Biochemist: The target is a phage tail assembly protein from Roseobacteraceae, or possibly one domain of it.

Target sequence: MNIERTKTFELKFPITHKGEEIKSLTLRRAKMSDVKKITSAKEEDMFDAILQAIADLAGKPLELMDEIDPEDYKPMLDWGQEMLGKFSAN

Starting minibinder: SEEEEEEKEIMKMLAILQVKLFKLQIFPDEDPGENMKTLKKLRKEAKKVRKKIKKLKGKGSNSPALKILMEILEMLENIAEKLMEEIAQ

Structure prediction before any mutation:
């Protein structure tokens, strides 16, 4: 709790990946390496950088992100924005 | 489809706004005036995205994806507004 905080997102629209049904994704907290990858991306790569970040936090391959419904994508974006925004809470 | 391509373009524009807001929050300029200039530019870009979304709605698009894009836009607009208020103090 005071060391690492994760969040589990239940998928409204479960997906199938390599024959396994995925009903939820659990995202770890971001590290500075995650932040550096996102903030160093060129403008044309920023969307892919966000998808890669979510995949890395979830411990899943990037291609799985293409199968996620937009309704399930939004909550993870919200959480990520709130989490990453606090890096600058000075 | 043509609608799907436009929605993908909008998502890319939103991603750019989101990353630029992240950069401002994490690595702000020491000059608050520069941060304010950046936020004002981001709000102008958000207005362009809002117009694109409204244009798709005017063409009759009612996809769930379009609703999510609007919600992401509103989140980003709220963050930018909050940051501008903090600078103005």
């Amino acid at each position: 709790m005071n060391i690492e905080r994760t969040k589990t997102f239940e998928l409204k629209f479960p997906i199938t990946h390599k024959g396994e049904e995925i009903k939820s994704l659990t995202l770890r907290r971001a590290k500075m390496s995650d932040v550096k990858k996102i903030t160093s991306a060129k403008e044309e790569d920023m969307f892919d950088a966000i998808l890669q970040a979510i995949a890395d936090l979830a411990g899943k391959p990037l291609e799985l992100m293409d199968e996620i419904d937009p309704e399930d994508y939004k909550p993870m974006l919200d959480w990520g924005q709130e989490m990453l925004g606090k890096f600058s809470a000075n | 489809s043509e609608e799907e391509e436009e929605e993908k373009e909008i998502m890319k524009m939103l991603a750019i706004l989101q990353v630029k807001l992240f950069k401002l929050q994490i690595f702000p300029d020491e000059d608050p005036g520069e941060n304010m200039k950046t936020l004002k530019k981001l709000r102008k870009e958000a207005k362009k995205v809002r117009k694109k979304i409204k244009k798709l709605k005017g063409k009759g698009s009612n996809s769930p994806a379009l609703k999510i894009l609007m919600e992401i836009l509103e989140m980003l607009e709220n963050i930018a507004e909050k940051l501008m208020e903090e600078i103005a103090q």

Structural biologist: All structures and binding effects here are model predictions, so experiments might show something different.

Biochemist: What does the binder mutation I16L do?

Structural biologist: It is predicted to bind far worse than the starting design. In the binder's first helix, I16 rests against target E43 and M46, but with leucine no reliable binding pose emerges. The two side chains are equally large and oily, so the fit may depend on isoleucine branching close to the backbone.

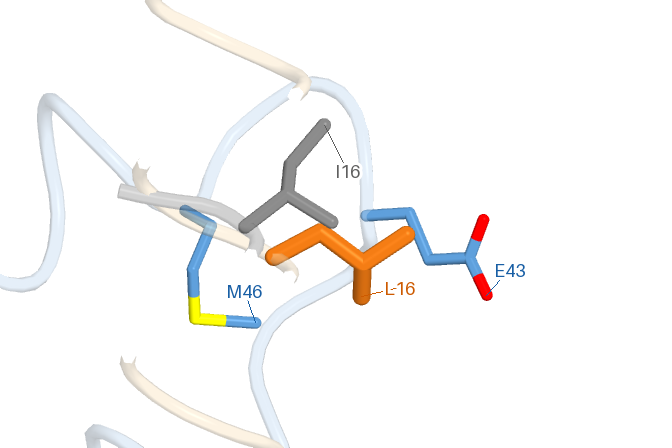
I16L beside target E43 and M46, with the old side chain in gray, the new one in orange and target residues in blue. Throughout, dashed lines are the polar contacts of just the one model drawn; the text follows the consensus of the predictions, so the two can differ.

Biochemist: How about Q18F, in the same helix?

Structural biologist: Predicted binding is much weaker. Binder Q18 lies against target I50 and hydrogen-bonds to target Q81, a bond phenylalanine cannot make. The variant has no dependable placement on the target, though, so I can't say whether that loss is the cause.

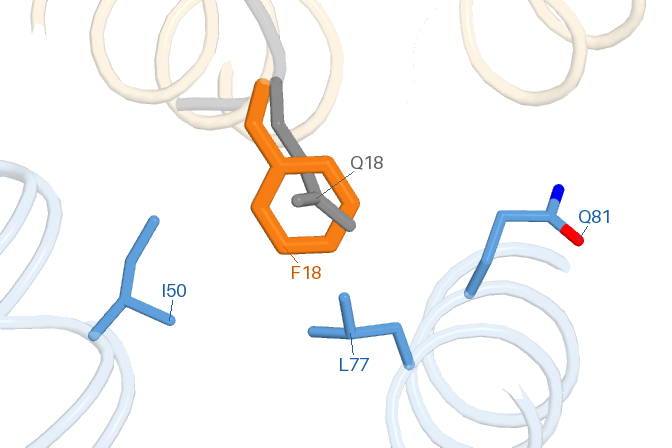
Q18F shown with target I50, L77 and Q81.

Biochemist: What happens with I16Q?

Structural biologist: This is expected to be a much weaker binder. Glutamine keeps the contacts with target E43 and M46 and adds a hydrogen bond to the backbone of E43. My inference is that the bond cannot make up for losing isoleucine's compact, hydrophobic shape.

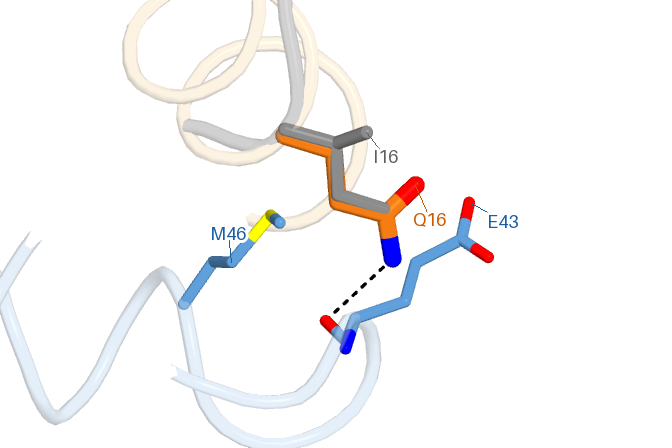
I16Q next to target E43 and M46.

Biochemist: And A15F, one position earlier?

Structural biologist: It scores below the starting design. Alanine touches target F47, while the ring also reaches I50, L51, Y73 and L77. Binder Q18 gains a hydrogen bond to the backbone of target L77, and binder K20 meets target M46. However, binder M11, Q18 and I68 lose touch with target F47, I50 and P70, respectively. The extra bulk may be nudging the binder out of its seat.

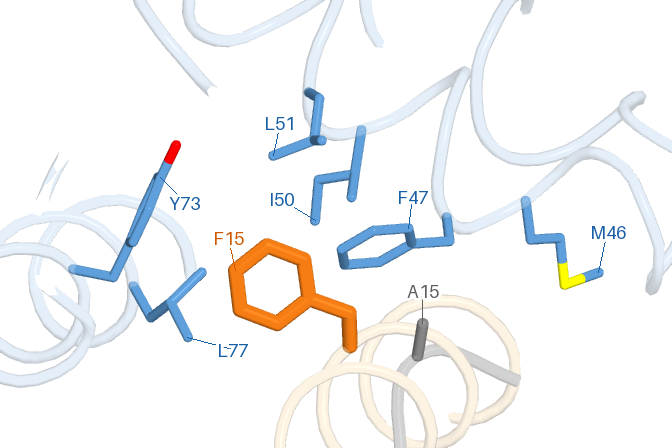
A15F among target M46, F47, I50, L51, Y73 and L77.

Biochemist: What does I79P do in the binder's third helix?

Structural biologist: The variant is predicted to bind much worse. Isoleucine leans on target Q81, whereas proline makes no lasting contact. Binder Q25 also loses its hydrogen bond to Q81, and binder Q18 and I72 come away from target I50 and L77. Proline lacks the backbone NH that a helix relies on, so local distortion could explain these wider losses.

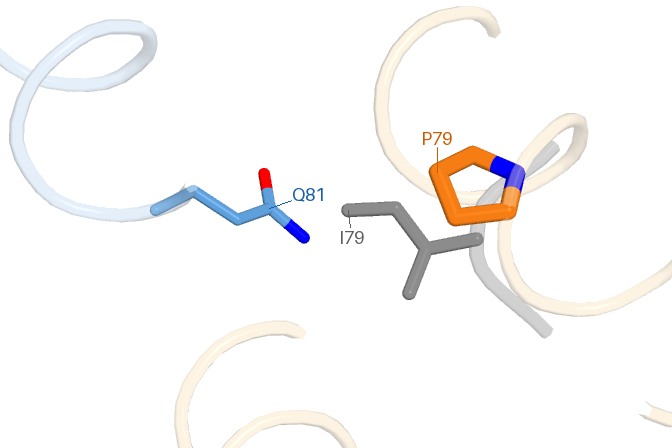
I79P with target Q81.

Biochemist: How does M75K fare, a turn back along that helix?

Structural biologist: It scores far below the starting design. Methionine lies across target D78 and Q81. Lysine stays against D78 and forms salt bridges with target D78 and E82, and binder I26 picks up target F87. But position 75 lets go of Q81, and the hydrogen bond from binder Q25 to Q81 disappears. Exposed salt bridges compete with water and may be poor compensation for those contacts.

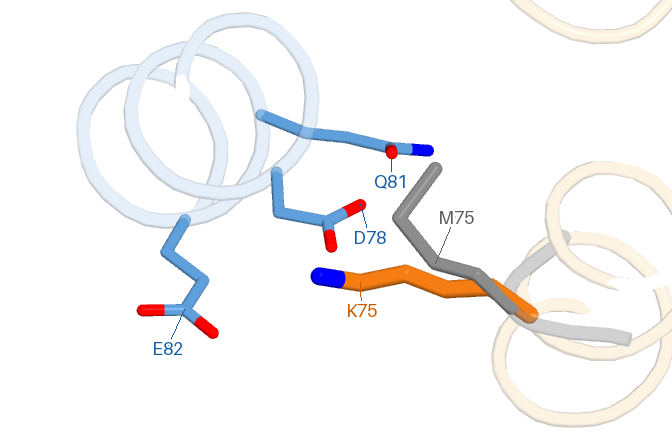
M75K alongside target D78, Q81 and E82.

Biochemist: What about Q25H, in the first helix?

Structural biologist: Its predicted binding is far weaker. Binder Q25 hydrogen-bonds to target Q81 and also has a backbone hydrogen bond with target S88. With histidine, the binder's position becomes uncertain. Histidine can form hydrogen bonds too, but its rigid ring may not reproduce the reach and angle of glutamine's amide.

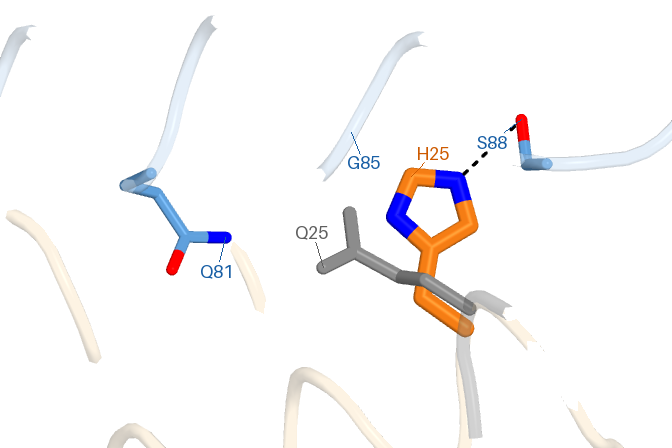
Q25H near target Q81, G85 and S88.

Biochemist: What is the result of I79V?

Structural biologist: It is expected to be a stronger binder than the starting design, and it becomes the current lead. Valine keeps the contact with target Q81 using one carbon fewer. Elsewhere, binder M11, Q18 and I68 lose contact with target Y73, I50 and K74, respectively, so the contacts don't explain the gain. Unlike proline, valine does preserve both the backbone NH and the hold on Q81.

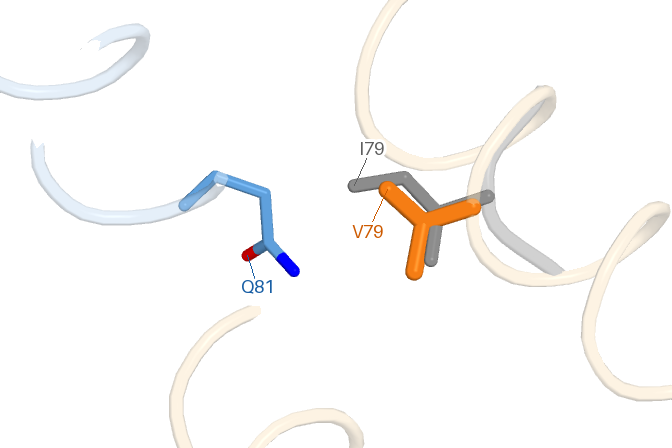
I79V together with target Q81.

Biochemist: With V79 in place, what does L17I do?

Structural biologist: It scores about level with the current lead and is not kept. Neither leucine nor isoleucine at this first-helix position touches the target consistently. The reverse swap mattered greatly next door at position 16, which suggests that branching counts most where a side chain meets the target.

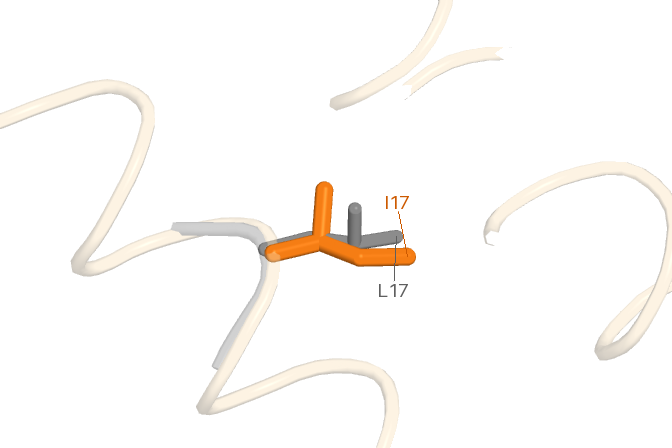
L17I, with no target residue close enough to be drawn.

Biochemist: How does F22L compare with the current lead?

Structural biologist: It is predicted to bind far better, so the design with L22 and V79 is now the current lead. In the previous lead, F22 in the first helix sits against target Q81 and L84, and leucine touches those same residues. The contacts alone therefore give no reason. Perhaps a smaller, more flexible hydrophobic side chain settles against this target helix more easily than a flat ring.

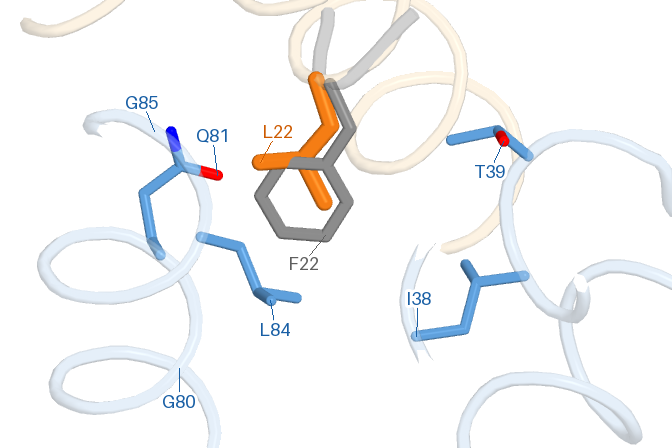
F22L amid target I38, T39, G80, Q81, L84 and G85.

Biochemist: And Q18F on this background?

Structural biologist: Predicted binding is essentially unchanged, so Q18 stays. The hydrogen bond to target Q81 gives way to a ring nestled against target I50, L77 and Q81. Binder L22 trades target Q81 for T39, and binder E71 gains a contact with target K74. Hydrophobic packing may offset the lost bond here. The same mutation fared very badly in the starting design, so its effect depends on the rest of the binder.

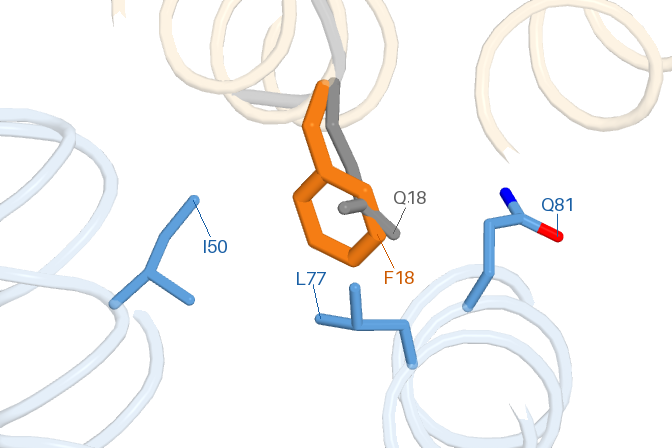
Q18F with target I50, L77 and Q81.

Biochemist: What comes of I16K?

Structural biologist: This variant is expected to be a weaker binder than the current lead. Lysine still touches target E43 and M46, and binder E71 picks up target K74. Although E43 carries the opposite charge, lysine makes no salt bridge with it. Taken with leucine and glutamine, this suggests that the spot favors isoleucine's particular shape.

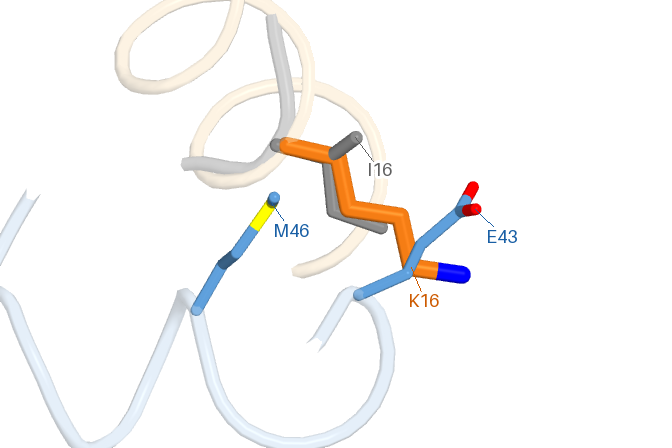
I16K beside target E43 and M46.

Biochemist: What about E86Q, near the end of the binder's third helix?

Structural biologist: It is predicted to bind about as well as the current lead, and is not carried forward. The mutation removes a negative charge while keeping the size. Neither side chain has a persistent contact with the target, which probably explains why the charge matters so little.

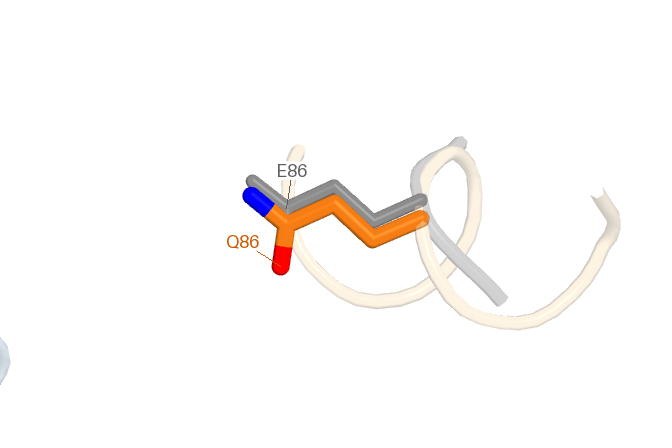
E86Q, with no target residue near enough to appear.

Biochemist: How does A15I turn out?

Structural biologist: It scores below the current lead. Isoleucine keeps alanine's contact with target F47 and adds I50. Binder Q18 bonds to the backbone of target L77, while binder K20 and E71 reach target M46 and K74. In exchange, binder M11, I68 and I72 lose target F47, P70 and L77, respectively. The M11 and I68 losses echo A15F, so a larger residue here seems to disturb how both helices sit.

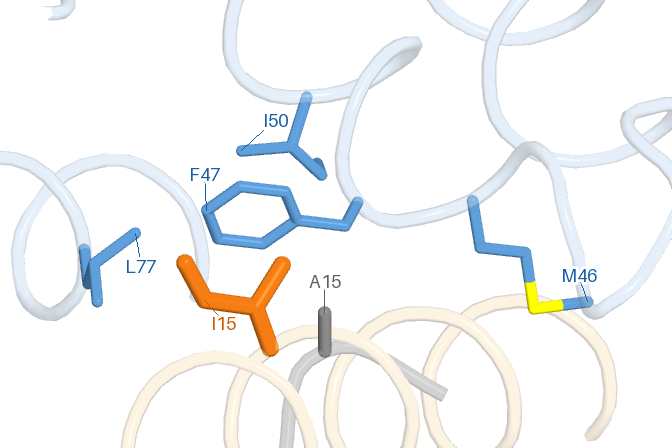
A15I with target M46, F47, I50 and L77.

Biochemist: What does I68E do, earlier in the third helix?

Structural biologist: Predicted binding is far weaker than for the current lead. Binder I68 rests on target P70, E71 and K74, and the glutamate variant has no trustworthy pose. Glutamate could in principle pair with K74, but it removes a hydrophobic surface and brings negative charge near target E71. Either could be responsible.

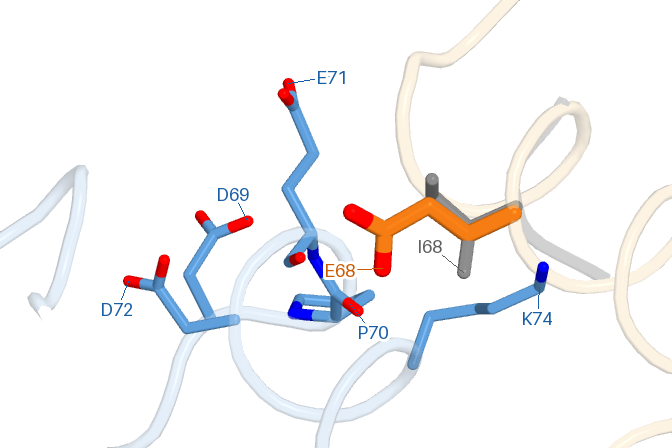
I68E laid onto the earlier design's pose, with target D69, P70, E71, D72 and K74.

Biochemist: And E7I, near the start of the first helix?

Structural biologist: It scores about the same as the current lead, which stays in place. Neither glutamate nor isoleucine here holds on to the target. Binder Q18 gains a hydrogen bond to the backbone of target L77, and binder E71 touches target K74, but these bring no evident benefit.

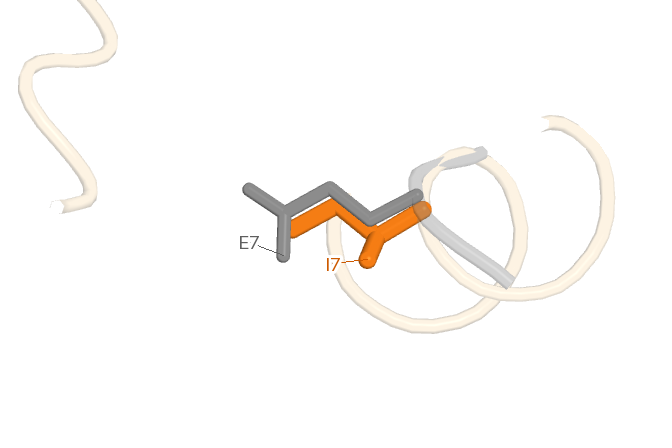
E7I, with no target residue within drawing range.

Biochemist: Which design comes out best overall?

Structural biologist: The one carrying I79V and F22L. It is predicted to bind far better than the starting design, and its modelled interface is a confident one.

Final sequence: SEEEEEEKEIMKMLAILQVKLLKLQIFPDEDPGENMKTLKKLRKEAKKVRKKIKKLKGKGSNSPALKILMEILEMLENVAEKLMEEIAQ

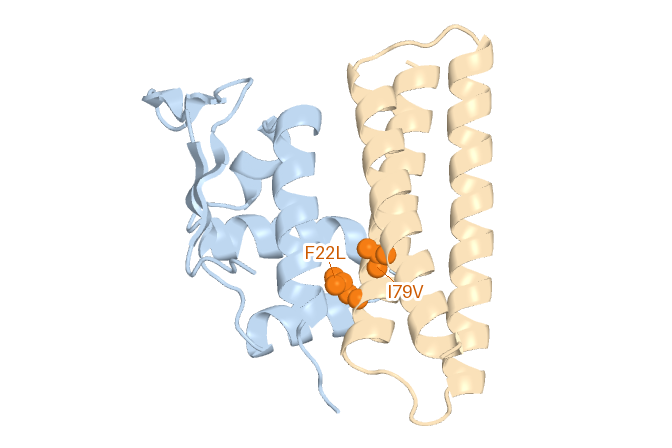
The whole final complex, with the target in pale blue, the binder in pale orange and the side chains of F22L and I79V as orange spheres.

Biochemist: So what does this target want from a binder?

Structural biologist: The predictions favor closely fitted, mostly hydrophobic side chains on two helices. In the binder's first helix, that means a small alanine at 15 against target F47, isoleucine at 16 against target E43 and M46, and leucine over phenylalanine at 22 against target Q81 and L84. Binder M11, K12, V19, K23, I26 and F27 add packing, and K20 forms a salt bridge with target E43, though none of these is varied.

In the third helix, they favor hydrophobic I68 against target P70, E71 and K74, with binder I72, also not varied, against target K74 and L77. Target Q81 is the hub: binder L22, M75 and V79 press against it, while Q18 and Q25 hydrogen-bond to it. Glutamine is preferred to histidine at 25, whereas 18 tolerates phenylalanine once L22 and V79 are present. Binder positions 7, 17 and 86 make no lasting contact and accept the substitutions tried.

The predictions argue against bulk at binder position 15, leucine, glutamine or lysine at 16, glutamate at 68, lysine at 75 and proline at 79. Extra contacts alone are a poor guide here, since both predicted gains come from making a hydrophobic side chain smaller while keeping its partners on the target.